Improving a nanobody against barstar

The target is barstar, the ribonuclease (barnase) inhibitor, from Zymobacter.

Target sequence: MQIPIDGQQIHSFDDFFQQCATALGDEVTWCHDLDGLHELLVTGLPKATTLVWASAATSRAALGDEQYLELVDVLENAVHVQRRFGWAGAFAYQLA

Starting nanobody, numbered sequentially along the chain: QVQLVESGGGLVQPGGSLRLSCVDSRSIINSYSLNWYRQAPGKERELVAALFISGTGAYADSVKGRFTISRDNAKNTVYLQMRDLKPEDTAVYYCNLEVSYRGRDEPWGQGTQVTVSS

Modelled complex:
Amino acid sequence: MQIPIDGQQIHSFDDFFQQCATALGDEVTWCHDLDGLHELLVTGLPKATTLVWASAATSRAALGDEQYLELVDVLENAVHVQRRFGWAGAFAYQLA
Amino acid sequence: QVQLVESGGGLVQPGGSLRLSCVDSRSIINSYSLNWYRQAPGKERELVAALFISGTGAYADSVKGRFTISRDNAKNTVYLQMRDLKPEDTAVYYCNLEVSYRGRDEPWGQGTQVTVSS
């Protein structure tokens, strides 16, 4: 499964969260912060899910470096946690 | 400095139960995900359980259904309840915060020894 992120439409954490929710077809209440996003990425995704963040540089300009790097750190940590558990079909992400 | 202290280990027969504790004097344990790891002699340290801020637990396949991670915020303590213990669970158990995406590294504590033997 792929989670497409349109980086030209990312101006806040909430924009990122909404695009993830849209891709997952999830209309229920889910994360409202980075901790919720982290849990979703580690435990709530189908196997072999890849998040593809298109135009990530545009997102970085809109978010600012601090918020952009916080999001990237959440993505990276989710990859590491799944790898540490040894689960098959681990989460991956691409910055494009 | 190490601010997480593990306790509750001991010698137990196969099939037995133990509850490990991870106590945080800094009262930040409810602001981070907390992980339990274990390391058997001659093996790499492995992740056994994670407790997310929401209170949701995730588990390695080798312990799923036997171990339960939980938190008591009033005591600044995270627990690892271990049931149906097996000789393969023999290890030193460590807790540590999952803090990389929040910009913090935590050193390892001394751990607590769990020995499962007849």

Nothing here is measured experimentally: structures and binding effects alike are computational predictions.

Round 1. Computationally, the binder carrying T56S in CDR2 binds comparably to the starting design, which remains the baseline. Thr56 hydrogen-bonds to and packs against the target's Glu39. Serine keeps the hydroxyl and its bond but loses the packing, so the missing methyl seems to matter little here.

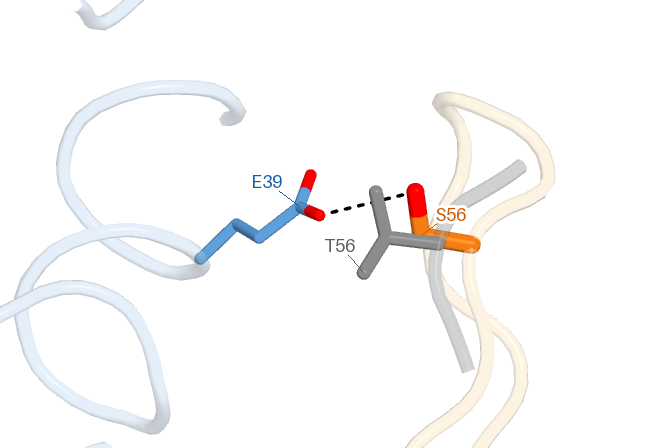
T56S beside target Glu39, with the old side chain gray, the new one orange and target residues blue. Only one of the repeated predictions is pictured each time, with dashes for its possible hydrogen bonds; a bond that most other predictions lack is treated as absent in the text.

Round 2. Following I29L in CDR1, the binder is predicted to bind more strongly, and becomes the baseline. Neither side chain touches the target steadily, so the contacts do not explain the gain. Leucine may subtly alter how the loop sits.

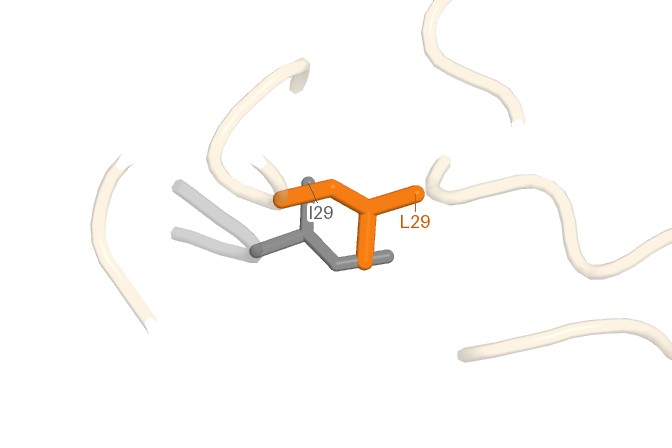
I29L, with no target residue close enough to draw.

Round 3. When T56S is applied to this new baseline, binding is expected to weaken, and the change is dropped. Both residues hydrogen-bond to the target's Glu39, and the binder's Ala60 even gains contact with Phe85. The cause is unclear, but the same change can evidently fare differently in another background.

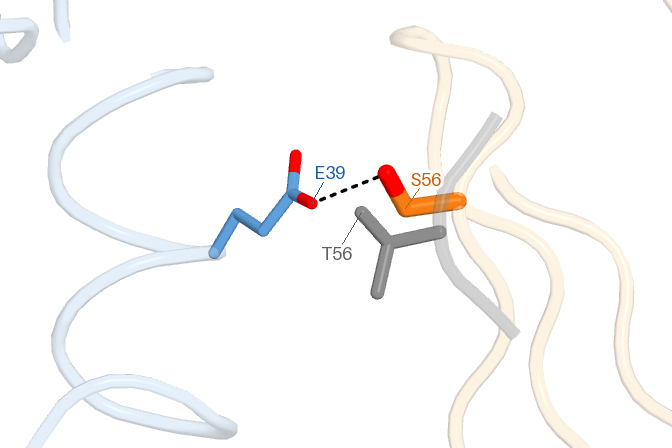
T56S beside target Glu39.

Round 4. A50S/S54I in CDR2 appears to impair predicted binding severely, so the baseline stands. Ala50 normally rests against the target's Phe85, and Ser54 hydrogen-bonds to Glu39; the variant cannot be placed reliably on the target. A polar group beside an aromatic ring or a lost hydroxyl beside an acid could each be responsible.

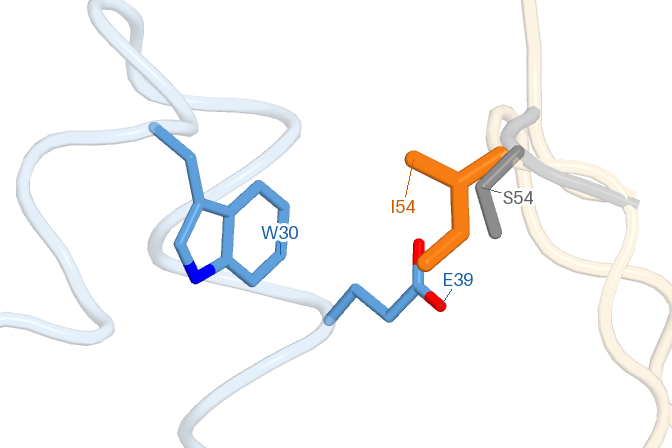
S54I laid onto the earlier design's pose, with target Trp30 and Glu39.

Round 5. Modeled here is F52W/V99Q, in CDR2 and CDR3, and it appears to weaken binding, so neither change is kept. Trp52 preserves phenylalanine's packing on the target's His38, Glu39, Val42 and Thr43 and adds a hydrogen bond to His38. Gln99 trades valine's packing on Val81 for a backbone hydrogen bond to Asn77, which the binder's Tyr101 no longer packs against. The new bonds may not repay the lost packing, though neither change is isolated.

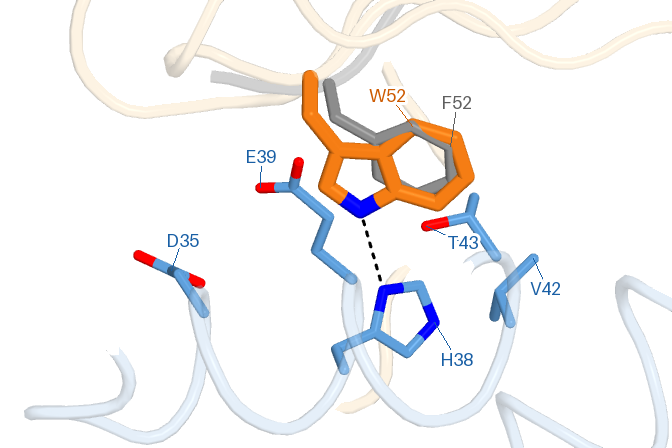
F52W with target Asp35, His38, Glu39, Val42 and Thr43.

Round 6. The I53K/T56S variant, changed twice in CDR2, is predicted to bind better and becomes the baseline. Lys53 packs against the target's Asp35 as isoleucine does, but adds a salt bridge, while Ser56 keeps the bond to Glu39. The binder's Tyr32 now packs on His38 and Val74 and hydrogen-bonds to Asp73, although Val99 and Tyr101 give up some contacts. Since T56S alone has not helped, lysine is the likelier contributor, but this round cannot separate them.

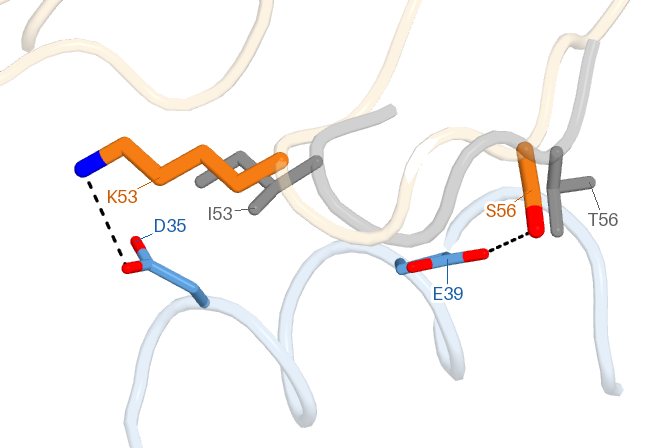
I53K/T56S with target Asp35 and Glu39.

Round 7. Computationally, the binder carrying D105G in CDR3 binds far less favorably than the baseline and is discarded. Neither residue contacts the target steadily, yet Tyr32 loses its hold on the target's His38, Asp73 and Val74, while Val99 and Tyr101 regain their earlier contacts. Glycine may loosen a loop shape that the interface depends on.

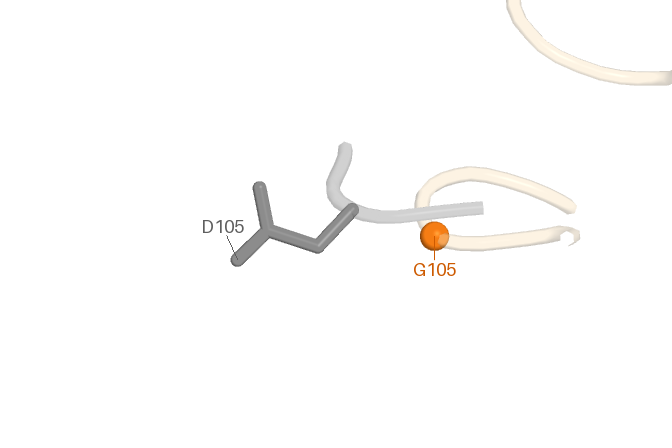
D105G, with no target residue near enough to show.

Round 8. Following Y101W in CDR3, modeled binding is weaker, and tyrosine stays. Tyr101 packs on the target's Glu76 and His80, with a backbone hydrogen bond to Asp73. In a shifted pose, tryptophan instead lies against Leu34, Asp35, His38, Val74 and Asn77. It hydrogen-bonds to Asp35, which the binder's Arg102 also reaches. Tyr32 loses its contacts, suggesting that the larger ring competes for the same patch.

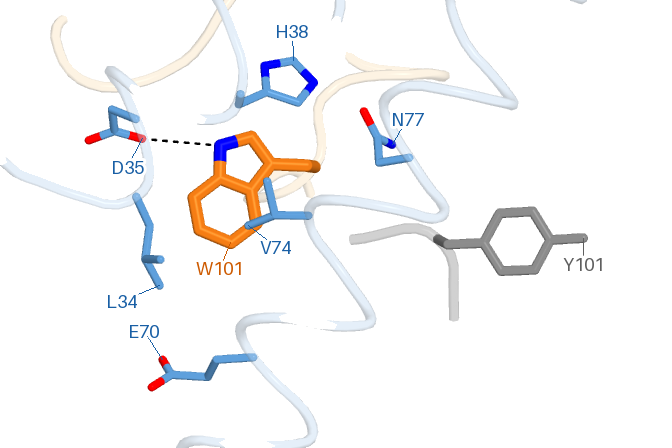
Y101W with target Leu34, Asp35, His38, Glu70, Val74 and Asn77, the old binder laid onto the new pose.

Round 9. When E98L is applied in CDR3, binding is expected to weaken sharply, so the baseline holds. Glu98 forms a salt bridge with the target's Arg84, hydrogen-bonds to Asn77 and packs on Asn77 and Val81. Leucine keeps no steady contact, and Tyr32 also disengages. A hydrocarbon side chain apparently cannot replace the carboxylate.

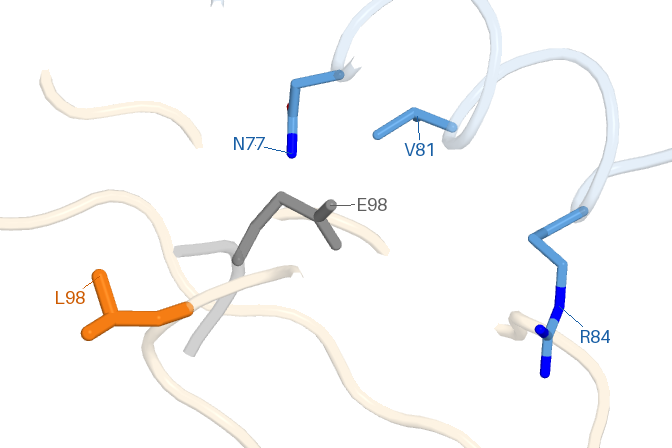
E98L with target Asn77, Val81 and Arg84.

Round 10. R104P in CDR3 appears to impair predicted binding and is set aside. Arg104 has no steady partner on the target, and proline only grazes Arg84. The binder's Tyr101 gains contacts with Leu34 and Asp35 while Tyr32 loses its own, perhaps because proline's constrained backbone reshapes the loop.

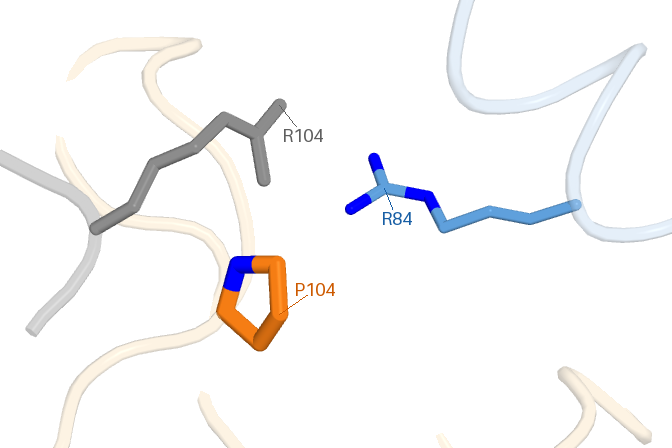
R104P near target Arg84, the old binder laid onto the new pose.

Round 11. The change modeled is K53M in CDR2, and it appears to reduce binding, so lysine remains. Methionine still packs on the target's Asp35 but cannot form the salt bridge. Tyr32 loses packing, and Glu98 touches His80 but loses its bond to Asn77. With uncharged isoleucine also at this position earlier, the result suggests that positive charge is what helps.

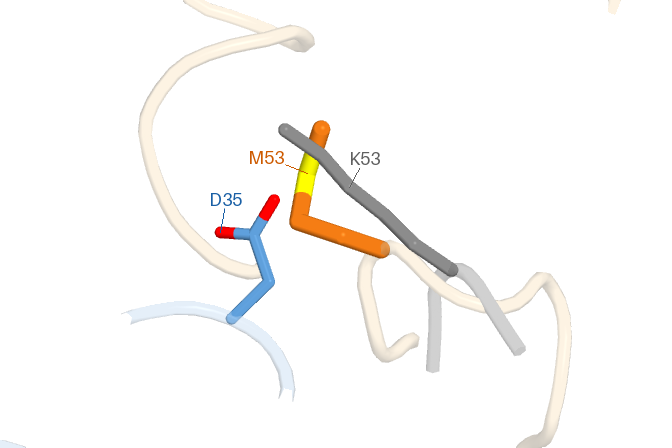
K53M beside target Asp35.

Round 12. The S33T variant in CDR1 is predicted to bind about equally, and is not adopted. Neither residue contacts the target steadily. Tyr32 releases the target's His38, Asp73 and Val74, while Tyr101 takes up His38 and Val74 and hydrogen-bonds to Asp35. One tyrosine may be compensating for the other.

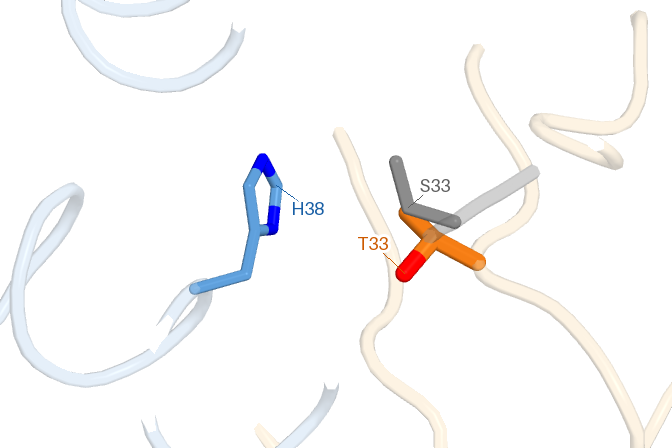
S33T near target His38.

Round 13. Computationally, the binder carrying Y32N in CDR1 binds much less favorably, and the baseline is retained. Tyr32 packs on the target's His38, Val74 and Asn77 and hydrogen-bonds to Asp73. Asparagine makes no steady contact, and Glu98 loses its bond to Asn77. The small amide probably lacks the ring's reach and surface.

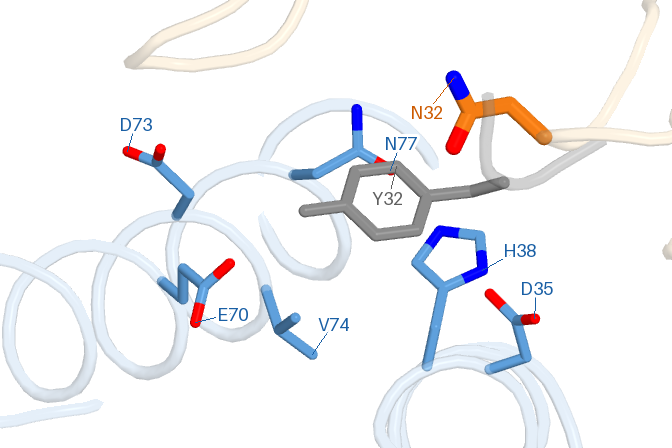
Y32N with target Asp35, His38, Glu70, Asp73, Val74 and Asn77.

Round 14. Following S100R in CDR3, the binder is predicted to bind more strongly, and becomes the baseline. Serine's hydrogen bond to the target's Asp73 gives way to a salt bridge with Asp35. Tyr101 moves from Glu76 to Leu69 and Glu70, and Arg102 pairs with Glu66, although Val99 loses a backbone bond to Asn77. Added positive charge seems to suit this acidic surface.

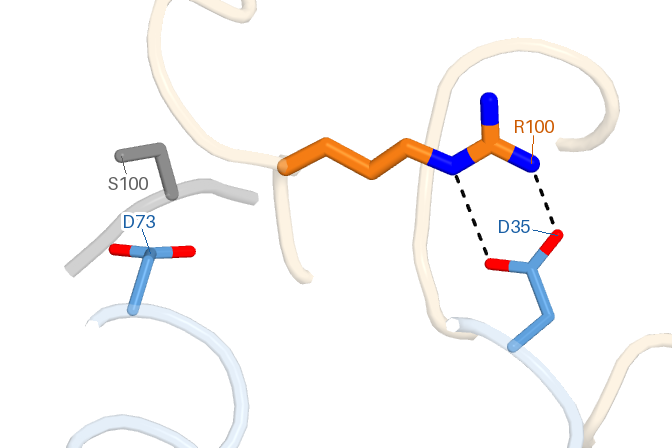
S100R with target Asp35 and Asp73.

Round 15. When R100G is applied, binding is expected to weaken greatly, so arginine stays. Glycine forfeits the salt bridge to the target's Asp35 and merely brushes Asn77. The binder's Ala58, Glu98 and Tyr101 also lose packing. Both the missing charge and a more flexible backbone could contribute.

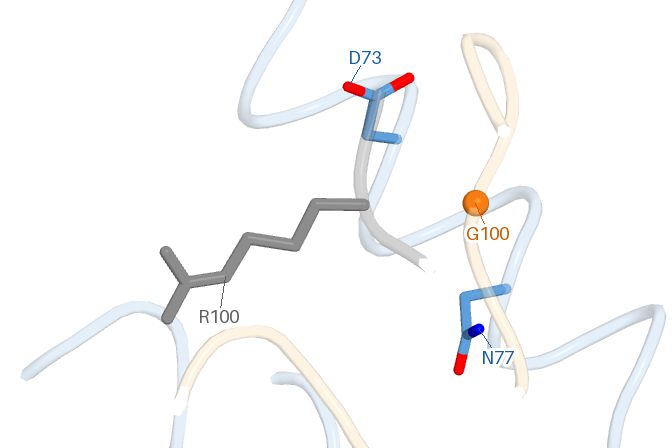
R100G with target Asp73 and Asn77, the old binder laid onto the new pose.

Round 16. E98K appears to impair predicted binding severely and is dropped. Lysine still packs on the target's Asn77 but loses glutamate's hydrogen bond, Val81 packing and Arg84 salt bridge. Positive charge probably suits only the acidic part of this target; here it replaces the partner of an arginine.

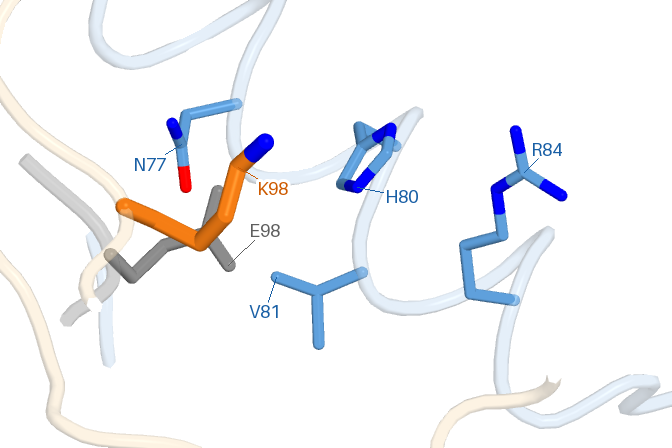
E98K with target Asn77, His80, Val81 and Arg84.

Round 17. Modeled next is E98T, which appears to weaken binding greatly, so glutamate is kept. Threonine only skims the target's His38, Asn77 and Val81, and the binder's Arg102 trades its Glu66 salt bridge for a backbone bond to Asp73. Leucine, lysine and threonine all lack the negative charge that pairs with Arg84, the likeliest common cause.

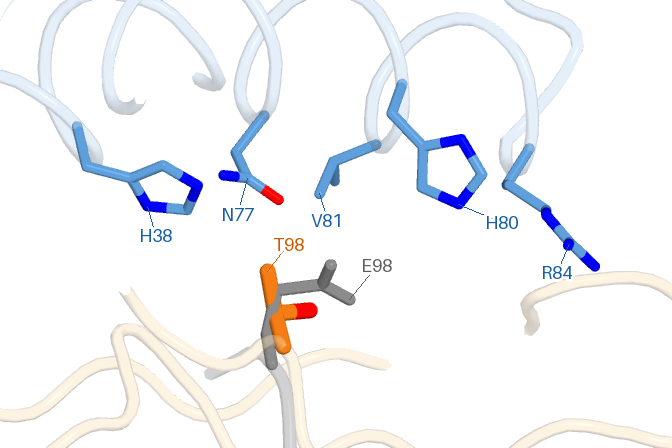
E98T with target His38, Asn77, His80, Val81 and Arg84.

Round 18. The A50I/S56K variant in CDR2 is predicted to bind far worse and is not carried forward. Ile50 adds the target's Val81 to alanine's Phe85 contact. Ser56 only grazes Glu39, whereas lysine packs on and hydrogen-bonds to Thr43. However, the pose shifts and Tyr32 loses its contacts with His38, Asp73 and Val74. Either larger side chain might push the binder out of position.

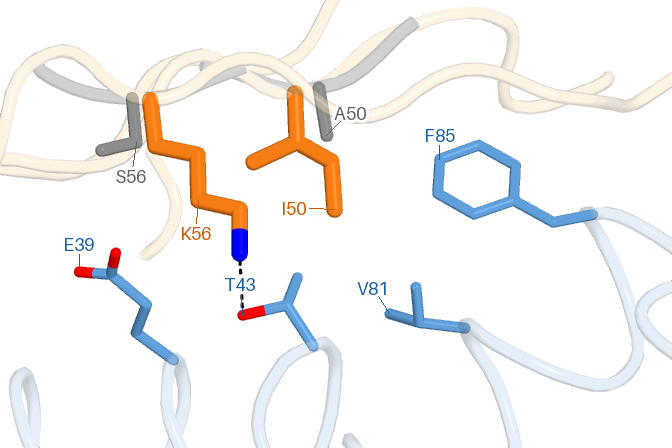
A50I/S56K with target Glu39, Thr43, Val81 and Phe85.

The best design is the baseline from round 14, carrying I29L/I53K/T56S/S100R. It is predicted to bind far better than the start, with a confidently modeled interface.

Final sequence: QVQLVESGGGLVQPGGSLRLSCVDSRSILNSYSLNWYRQAPGKERELVAALFKSGSGAYADSVKGRFTISRDNAKNTVYLQMRDLKPEDTAVYYCNLEVRYRGRDEPWGQGTQVTVSS

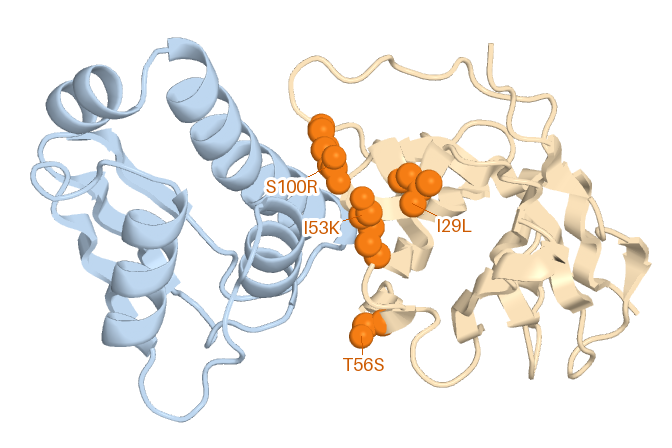
The final complex, with the target pale blue, the binder pale orange and side chains that differ from the start as orange spheres.

The predictions favor a binder that matches charge locally across this largely helical site. The target's Asp35 takes long, positive side chains, Lys53 and Arg100, and its Glu66 pairs with Arg102. Its Arg84 and Asn77 call instead for the binder's Glu98.

Aromatic residues supply much of the modeled packing: Tyr32 against the target's His38, Val74 and Asn77, with a hydrogen bond to Asp73; Phe52 against His38, Glu39, Val42 and Thr43; and Tyr101 against Leu69, Glu70 and Asp73. The binder's Leu47, Ala50 and Ala58 cover Phe85, and the Ser54 hydroxyl meets Glu39. Leu29 is favored without steady contact.

The predictions argue against removing the charges at binder positions 53, 98 and 100, shrinking Tyr32, enlarging Tyr101, or putting glycine at 105 or proline at 104. Changes at 50, 52, 54 and 99 fare poorly too, but are tested only in pairs. Extra contacts at one position do not ensure better predicted binding, especially when they cost contacts elsewhere.